The target was damage-inducible protein DinB from Gemmatimonadota, possibly a single domain of it: MLPHLVRLFAHIRWADGILSDALARTPTPPAECIREYAHILGADETWLSRLTQRPPRVPVWPALALPELTSLAADVHAGFDRYLADIDERSLASDVAYVNSAGQSFRTPAGEILLHITLHAQYHRGKINLLLRQAGLQPAPTDYIAFVRGVEAAVTPPSGAR

The starting nanobody, numbered sequentially along its chain, was: QVQLQESGGGLVQAGGSLRLSCAASGSTFSIFVVGWYRQAPGKEREQVAGIAFYGKTGYADSVKGRFTISRDNDTVYLQMNSLKPEDTAVYYCAAPTFGSFRRGEGPKYWGQGTQVTVSS

Predicted complex (target, then binder):
């Protein structure tokens, strides 16, 4: 399980970069796109804070501009990389205790939390791409298989080159 | 910034073996892929092997079955067996940044290179 999660979190870094670059190139990105991207990162920070037993640095729906979101993305990505480097397959089965925004207590295996982080982010990236299209802007696709194909191309030397 | 340093080059007879190492230092969390490249005198630099952070590998046809790329933490290795005079080149390890990778651009971090000379 752990090697697959490591690949999914590498996809997160790639996919967030794809969307951040697209939003930065747009002179007036739709406010709804910025809110959705902020939510991806606010949720990332919230879950990382639960996994590492510290207070979150931002709310789940932070009101941040794109430069601050770029900094937050770098912080949460590095935090996930450190967390994943420090755990093993046994750690994935261990429960993480947390309290949600409604005050309800939960205990959830770390592996399920990590999987949720990847799925939740991709769900909201789908929303961002729909909002870009509705605004007449070019979507920035973040499909996992496109990431995999890019890695395969990068490790495979070109055959029969000029 | 990421710093890459090759080692393990040298002079070897045809049919012999060498193992190259690529040590990474600095902010290595951003490395998705490491490639081994070579440049023979009078030729363009070419990729001979690549390895993804999760272990997927790729090889040029000219080295398949003879070269093996592997990774251990921040070190990438190139095991070169059954060496031929045609393998004589300067060997470089290289890696893209996250940005250059997602834009489909080539490597941005390059080592200084290590000479491999295969005599007959």
């Amino acid at each position: 399980m752990l090697p697959h999660l490591v690949r999914l979190f590498a996809h997160i870094r790639w996919a967030d970069g794809i969307l951040s670059d697209a939003l930065a190139r747009t002179p007036t990105p739709p406010a709804e796109c910025i809110r959705e991207y902020a939510h991806i990162l606010g949720a990332d920070e919230t879950w990382l804070s639960r996994l590492t037993q510290r207070p979150p640095r931002v709310p789940v729906w932070p009101a941040l501009a794109l430069p601050e979101l770029t900094s937050l993305a770098a912080d949460v990505h590095a935090g996930f990389d450190r967390y994943l480097a420090d755990i093993d397959e046994r750690s994935l089965a261990s429960d993480v205790a947390y309290v949600n925004s409604a005050g309800q207590s939960f205990r959830t295996p770390a592996g399920e939390i990590l999987l949720h982080i990847t799925l939740h982010a991709q769900y909201h990236r789908g929303k961002i791409n729909l909002l870009l299209r509705q605004a007449g802007l070019q979507p920035a696709p973040t499909d996992y298989i496109a990431f995999v194909r890019g890695v395969e191309a990068a490790v495979t030397p070109p055959s029969g080159a000029r | 910034q990421v710093q890459l340093q090759e080692s393990g080059g040298g002079l070897v007879q045809a049919g012999g073996s060498l193992r190259l190492s690529c040590a990474a230092s600095g902010s290595t969390f951003s490395i998705f892929v490491v490639g081994w490249y070579r440049q023979a005198p009078g030729k363009e630099r070419e990729q001979v092997a690549g390895i993804a952070f999760y272990g997927k590998t790729g090889y040029a046809d000219s080295v398949k079955g003879r070269f093996t790329i592997s990774r251990d933490n921040d070190t990438v290795y190139l095991q070169m067996n059954s060496l031929k005079p045609e393998d004589t080149a300067v060997y470089y390890c290289a890696a893209p940044t996250f940005g250059s990778f997602r834009r489909g651009e080539g490597p941005k971090y390059w080592g200084q290179g290590t000479q491999v000379t295969v005599s007959s």

None of these binders was made or assayed, and all structures and effects on binding are predictions.

The first design carried p.Gly58His in CDR2, where the glycine had only grazed target Val155, Thr156 and Pro157. It was a much poorer predicted binder, and the starting nanobody remained the running best. No reliable pose emerged, possibly because a ring could not fit so close to this target loop.

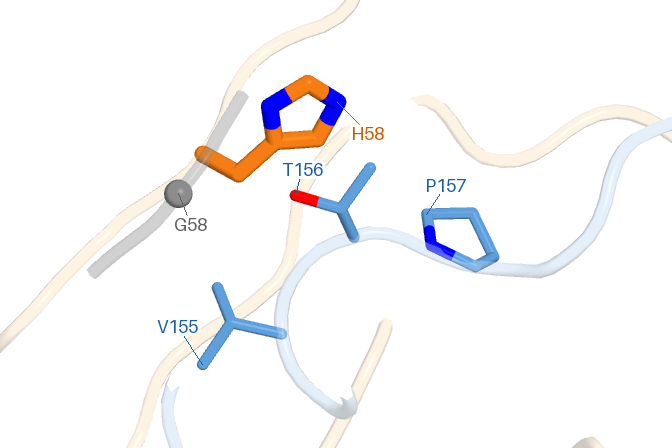
The p.Gly58His replacement near target Val155, Thr156 and Pro157, with the old side chain gray, the new one orange and target residues blue. In every panel, a dashed line is a polar contact in that particular model; the text counts only contacts that most of the models share.

In CDR1, p.Val33Phe replaced a valine that lay against target Val151, Ala154 and Val155. This design was predicted to bind more tightly and became the running best. Phe33 kept the latter two contacts, while binder Tyr54 gained packing and a hydrogen bond to the backbone at target Val148. The larger ring may have covered this nonpolar helix end better.

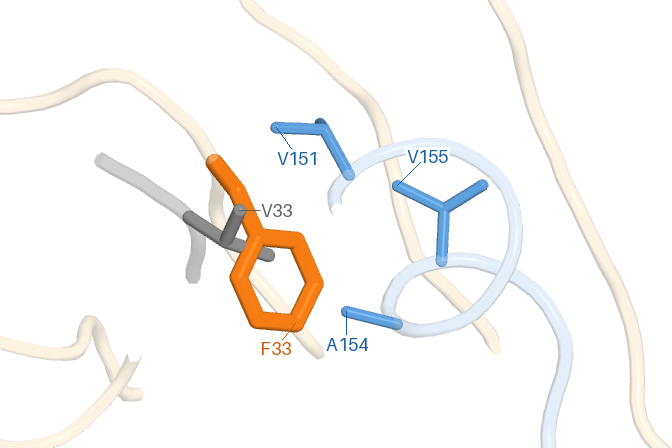
The p.Val33Phe replacement beside target Val151, Ala154 and Val155.

Next, p.Phe33Val/p.Ala52Val removed that ring and enlarged a CDR2 alanine that had just reached target Val151 and Val155. Predicted binding was far weaker, and neither replacement was kept. Val52 packed against target Val151, but Val33 retained only Ala154, and the backbone hydrogen bond from binder Gly50 to target Val155 disappeared. The branched Val52 may have displaced the target segment.

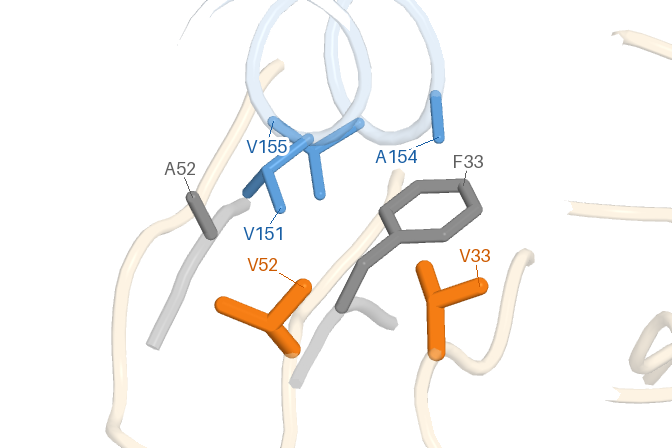
The p.Phe33Val/p.Ala52Val replacements with target Val151, Ala154 and Val155.

The design p.Phe53Val/p.Arg102Met altered two sites. Phe53 in CDR2 had contacted target Arg7, Ala10 and Phe147; Arg102 in CDR3 had lain along target Gly17 and Ile18, hydrogen-bonding to the Gly17 backbone and forming a salt bridge with Asp21. The result, a much poorer predicted binder, was discarded. Val53 made only marginal contact, and Met102 packed on target Trp14 and Ile18 without either polar bond. Losing the charge pair was a plausible cause, though it was not isolated.

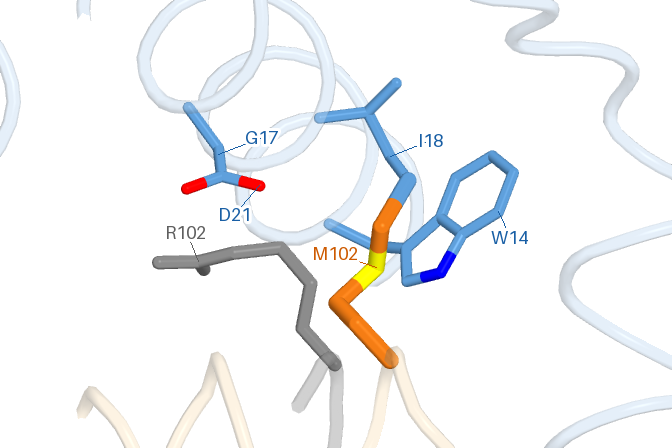
The p.Arg102Met replacement among target Trp14, Gly17, Ile18 and Asp21.

With p.Phe32Trp/p.Lys56Ser, the changes fell on a CDR1 ring touching target Phe147 and Val151 and a CDR2 lysine skimming target Glu152 and Val155. The design was predicted to bind much more weakly and was dropped. Trp32 retained only Phe147, Ser56 stayed peripheral, and binder Tyr54 lost target Val148. Excess bulk at position 32 or the loss of positive charge near Glu152 could have been responsible.

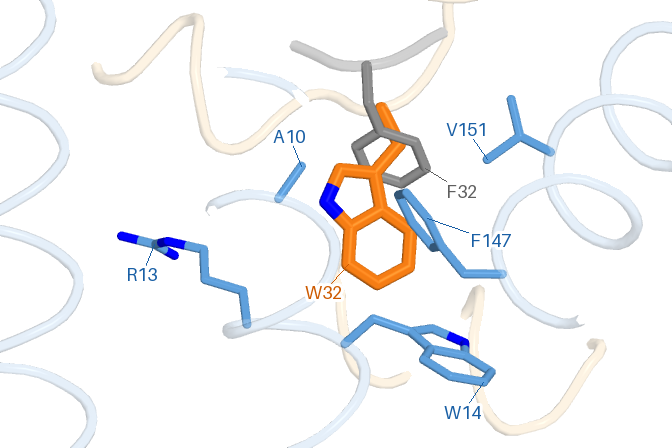
The p.Phe32Trp replacement near target Trp14, Phe147 and Val151.

The combination p.Phe29Tyr/p.Phe33Val/p.Gly58Asp changed CDR1 Phe29, then resting on target Val6, Leu84 and Ala85, along with Phe33 on target Ala154 and Val155 and the lightly contacting Gly58. It was a far poorer predicted binder and was set aside. Tyr29 shifted to target Ala78 and Asp81, with its backbone bonded to Arg13; Val33 kept both partners; and Asp58 hydrogen-bonded to target Thr156. The new bonds may not have repaid the cost of placing a charged side chain against the loop.

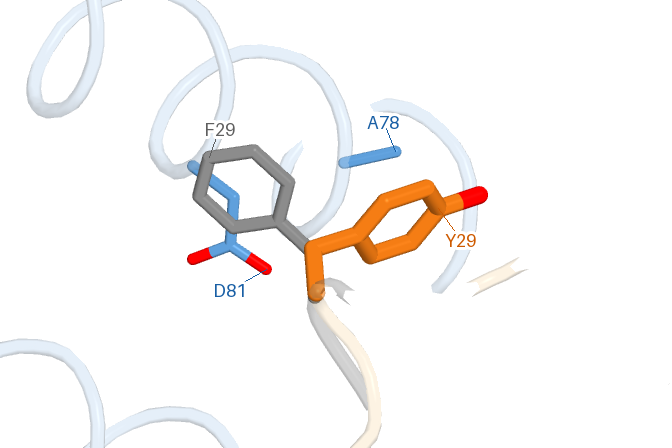
The p.Phe29Tyr replacement near target Ala78 and Asp81, with the old binder laid onto the new pose.

In p.Phe32Leu/p.Phe33Tyr, two adjacent rings were replaced, the first touching target Phe147 and Val151 and the second Ala154 and Val155. Tighter binding was predicted, and both replacements entered the running best. Leu32 kept only Phe147, Tyr33 kept both partners, and the backbone bond of binder Gly50 was lost. These contacts did not explain the gain.

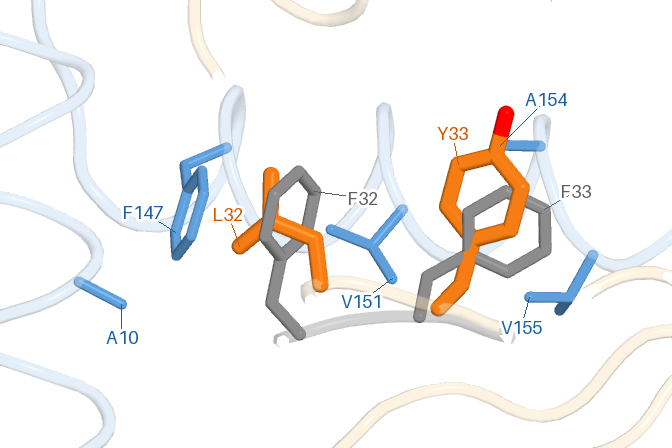
The p.Phe32Leu/p.Phe33Tyr replacements with target Phe147, Val151, Ala154 and Val155.

The pair p.Lys56Arg/p.Gly58Met involved the lysine lying against target Glu152 and the glycine bordering target Val155 to Pro157. This much poorer predicted binder was not retained. Arg56 formed a salt bridge with Glu152 and Met58 packed on Val155 and Thr156, but the hydrogen bond of framework Gln47 moved from the backbone of target Ala154 to that of Val155. That shift again suggested crowding at position 58.

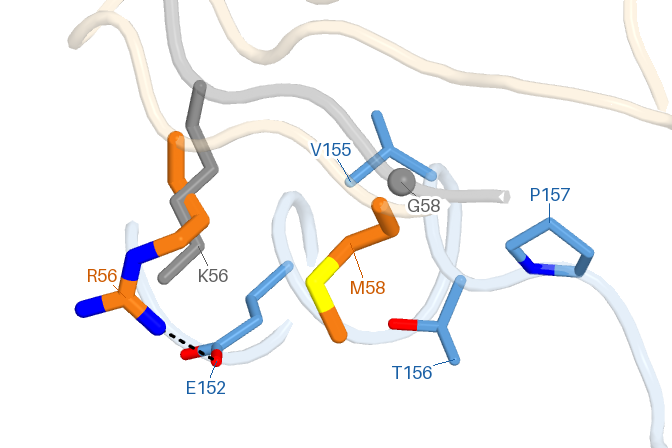
The p.Lys56Arg/p.Gly58Met replacements beside target Glu152, Val155, Thr156 and Pro157.

Next, p.Tyr33Val/p.Glu105Arg exchanged the tyrosine on target Ala154 and Val155 and a CDR3 glutamate with no persistent target contact. The design was predicted to bind more weakly, leaving the running best unchanged. Val33 kept both partners and Arg105 made no lasting contact, although binder Arg103 gained a salt bridge to target Asp21. Reduced coverage at position 33 may have mattered in this background.

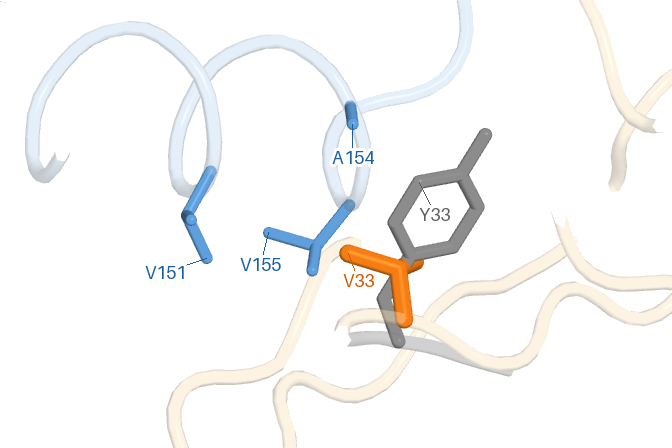
The p.Tyr33Val replacement with target Val151, Ala154 and Val155.

The single replacement p.Tyr33Lys addressed the same contact with target Ala154 and Val155. It gave a far poorer predicted binder and was dropped. The complex could not be modelled with confidence, probably because this nonpolar patch offered no partner for a charge.

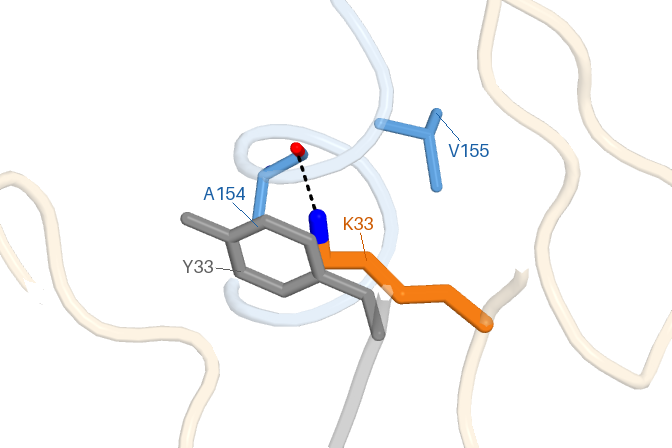
The p.Tyr33Lys replacement near target Ala154 and Val155.

In CDR2, p.Ala52Phe/p.Tyr54Thr replaced the alanine near target Val151 and Val155 and the tyrosine spanning target Arg7, Val148 and Val151. Much weaker binding was predicted, so the running best stood. Phe52 packed on target Val151, Glu152 and Val155, whereas Thr54 reached only Arg7. The new ring apparently could not substitute for one that bridged two target helices, and may itself have been too large.

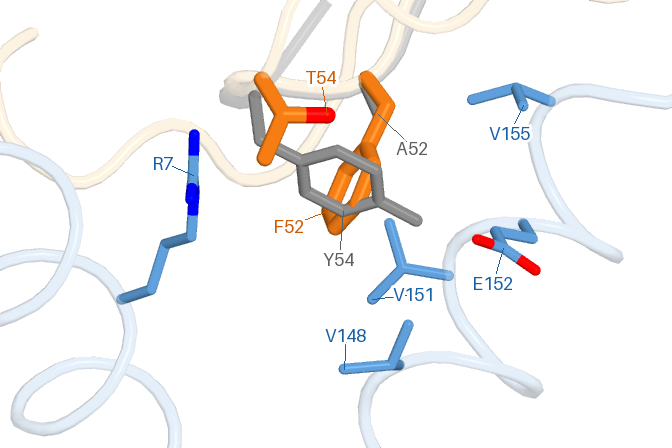
The p.Ala52Phe/p.Tyr54Thr replacements among target Arg7, Val148, Val151, Glu152 and Val155.

In CDR3, p.Phe98Trp enlarged a ring resting on target Ala10, Arg13 and Trp14. Predicted binding was essentially unchanged, and the design was not adopted. Trp98 had the same partners, and binder Gly50 regained its backbone bond. This helix face appeared to accept either aromatic residue.

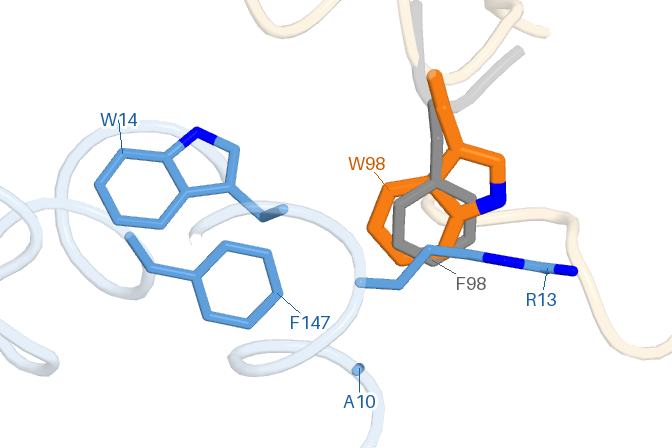
The p.Phe98Trp replacement against target Ala10, Arg13, Trp14 and Phe147.

The design p.Tyr33Glu/p.Ile51Arg changed the tyrosine on target Ala154 and Val155 and a CDR2 isoleucine that brushed Val155. It was predicted to bind far more weakly and was discarded. No dependable pose was found. As with lysine, a charge at position 33 probably suited the patch poorly, though Arg51 could also have disturbed the nanobody fold.

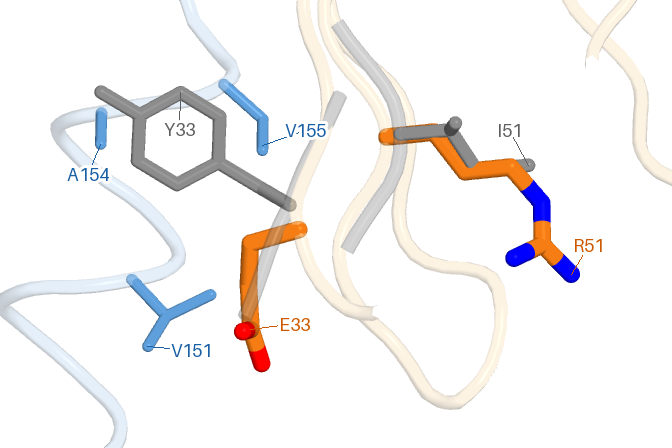
The p.Tyr33Glu/p.Ile51Arg replacements near target Val151, Ala154 and Val155, with the variant laid onto the earlier pose.

In p.Phe29Ser/p.Phe98Trp, the replaced rings had touched target Val6, Asp81, Leu84 and Ala85, and target Ala10, Arg13 and Trp14, respectively. This was a better predicted binder, and it became the running best. Ser29 only grazed Asp81, Trp98 kept its partners, and the Gly50 backbone bond returned. Because p.Phe98Trp alone had been neutral, the gain pointed to Ser29, alone or with Trp98; a smaller residue may have let CDR1 settle more easily.

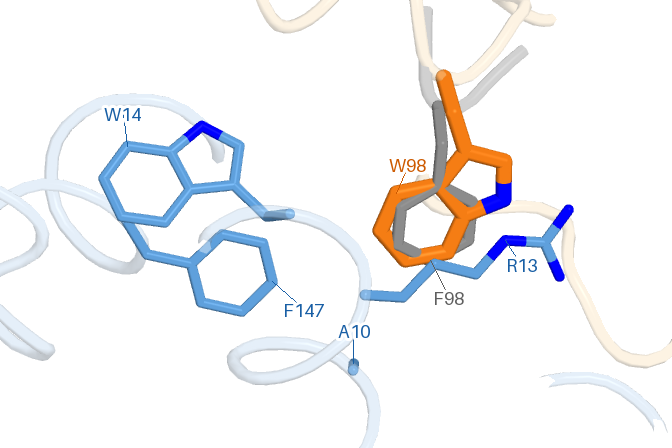
The p.Phe98Trp replacement with target Ala10, Arg13, Trp14 and Phe147.

Next, p.Tyr59Leu/p.Arg102His altered a CDR2 tyrosine at the edge of target Val155 and Pro157 and the arginine paired with target Asp21. A poorer predicted binder resulted, and neither replacement was carried forward. Leu59 remained marginal. His102 preserved packing on target Trp14, Gly17 and Ile18, but offered Asp21 a hydrogen bond in place of the salt bridge, probably an inferior substitute.

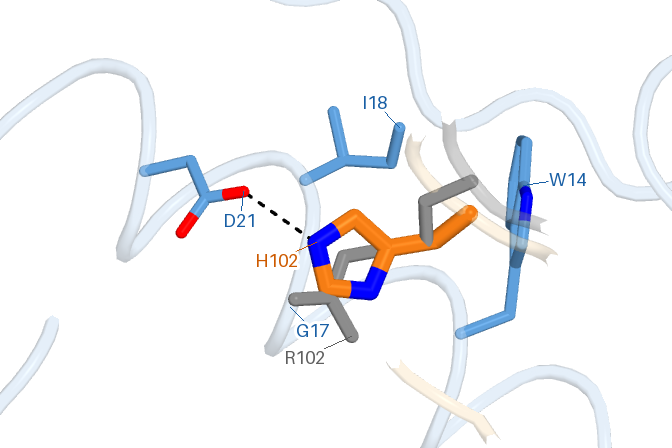
The p.Arg102His replacement among target Trp14, Gly17, Ile18 and Asp21.

The design p.Tyr33Val/p.Phe53Ser/p.Pro96Leu replaced the tyrosine on target Ala154 and Val155, the ring on target Arg7, Ala10 and Phe147, and a CDR3 proline without steady contact. It was predicted to bind more tightly and became the running best. Val33 kept both partners, Ser53 left the interface, and Leu96 just reached target Ala154. Binder Tyr54 took over target Ala10 and Phe147, and the Ser29 backbone bonded to target Arg13. This repacking may have explained the gain, but no single replacement could be credited.

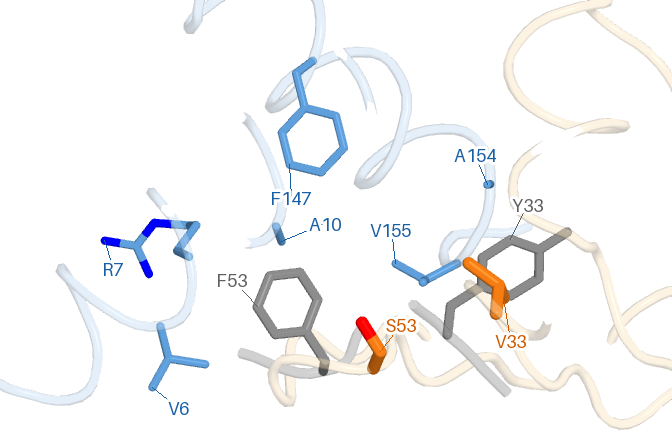
The p.Tyr33Val/p.Phe53Ser replacements with target Arg7, Ala10, Phe147, Ala154 and Val155.

With p.Ser29Arg/p.Val33Phe/p.Arg102Thr, the changes affected the serine bonded to target Arg13, the valine on target Ala154 and Val155, and the arginine paired with target Asp21. The design was a much poorer predicted binder and was not kept. Arg29 formed a salt bridge with target Asp81 but approached the like-charged Arg82, and Phe33 kept both partners. Thr102 barely reached the target, and the Gly50 backbone bond was lost. Removing the Asp21 salt bridge was again a likely contributor.

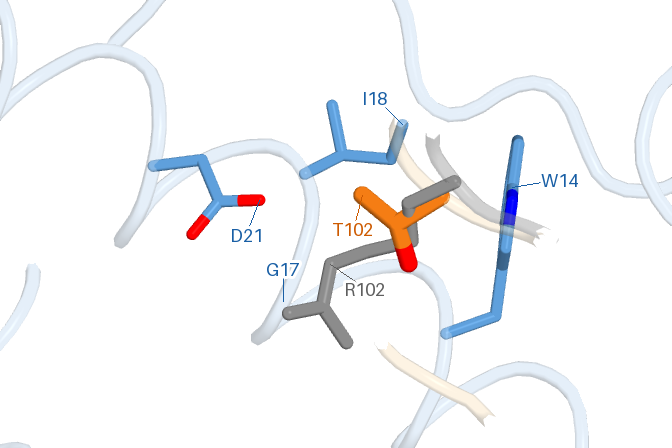
The p.Arg102Thr replacement near target Trp14, Gly17, Ile18 and Asp21.

The best design overall carried p.Phe29Ser/p.Phe32Leu/p.Phe53Ser/p.Pro96Leu/p.Phe98Trp, with valine restored at position 33. It was predicted to bind far more tightly than the starting nanobody, through a confidently modelled interface.

Its sequence was: QVQLQESGGGLVQAGGSLRLSCAASGSTSSILVVGWYRQAPGKEREQVAGIASYGKTGYADSVKGRFTISRDNDTVYLQMNSLKPEDTAVYYCAALTWGSFRRGEGPKYWGQGTQVTVSS

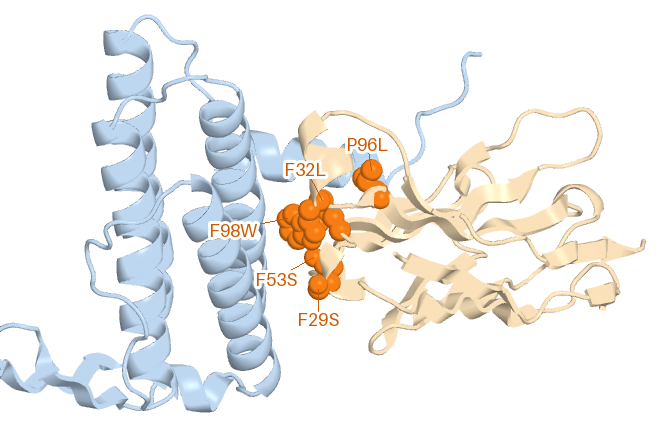
The final complex, with the target pale blue, the binder pale orange and side chains differing from the start as orange spheres.

Overall, the predictions favored aromatic binder residues across the target helices: Tyr54 on Arg7, Ala10, Phe147 and Val151; tryptophan or phenylalanine at 98 on Ala10, Arg13 and Trp14; and the unvaried Phe101 on Trp14, Phe147, Gly150 and Val151. They also favored Arg102 opposite target Asp21. Binder position 33 needed an uncharged, largely nonpolar side chain over target Ala154 and Val155, with the best size depending on the other replacements. Binder Gln47, Gly50 and Ala60 held the target from Ala154 to Pro157 through hydrogen bonds and packing, and serine sufficed at 29 and 53.

The predictions argued against a charge at binder position 33 and a side chain at 58. Enlarging Ala52, shortening Tyr54 and replacing Arg102 were also disfavored, although these were seen only alongside other replacements.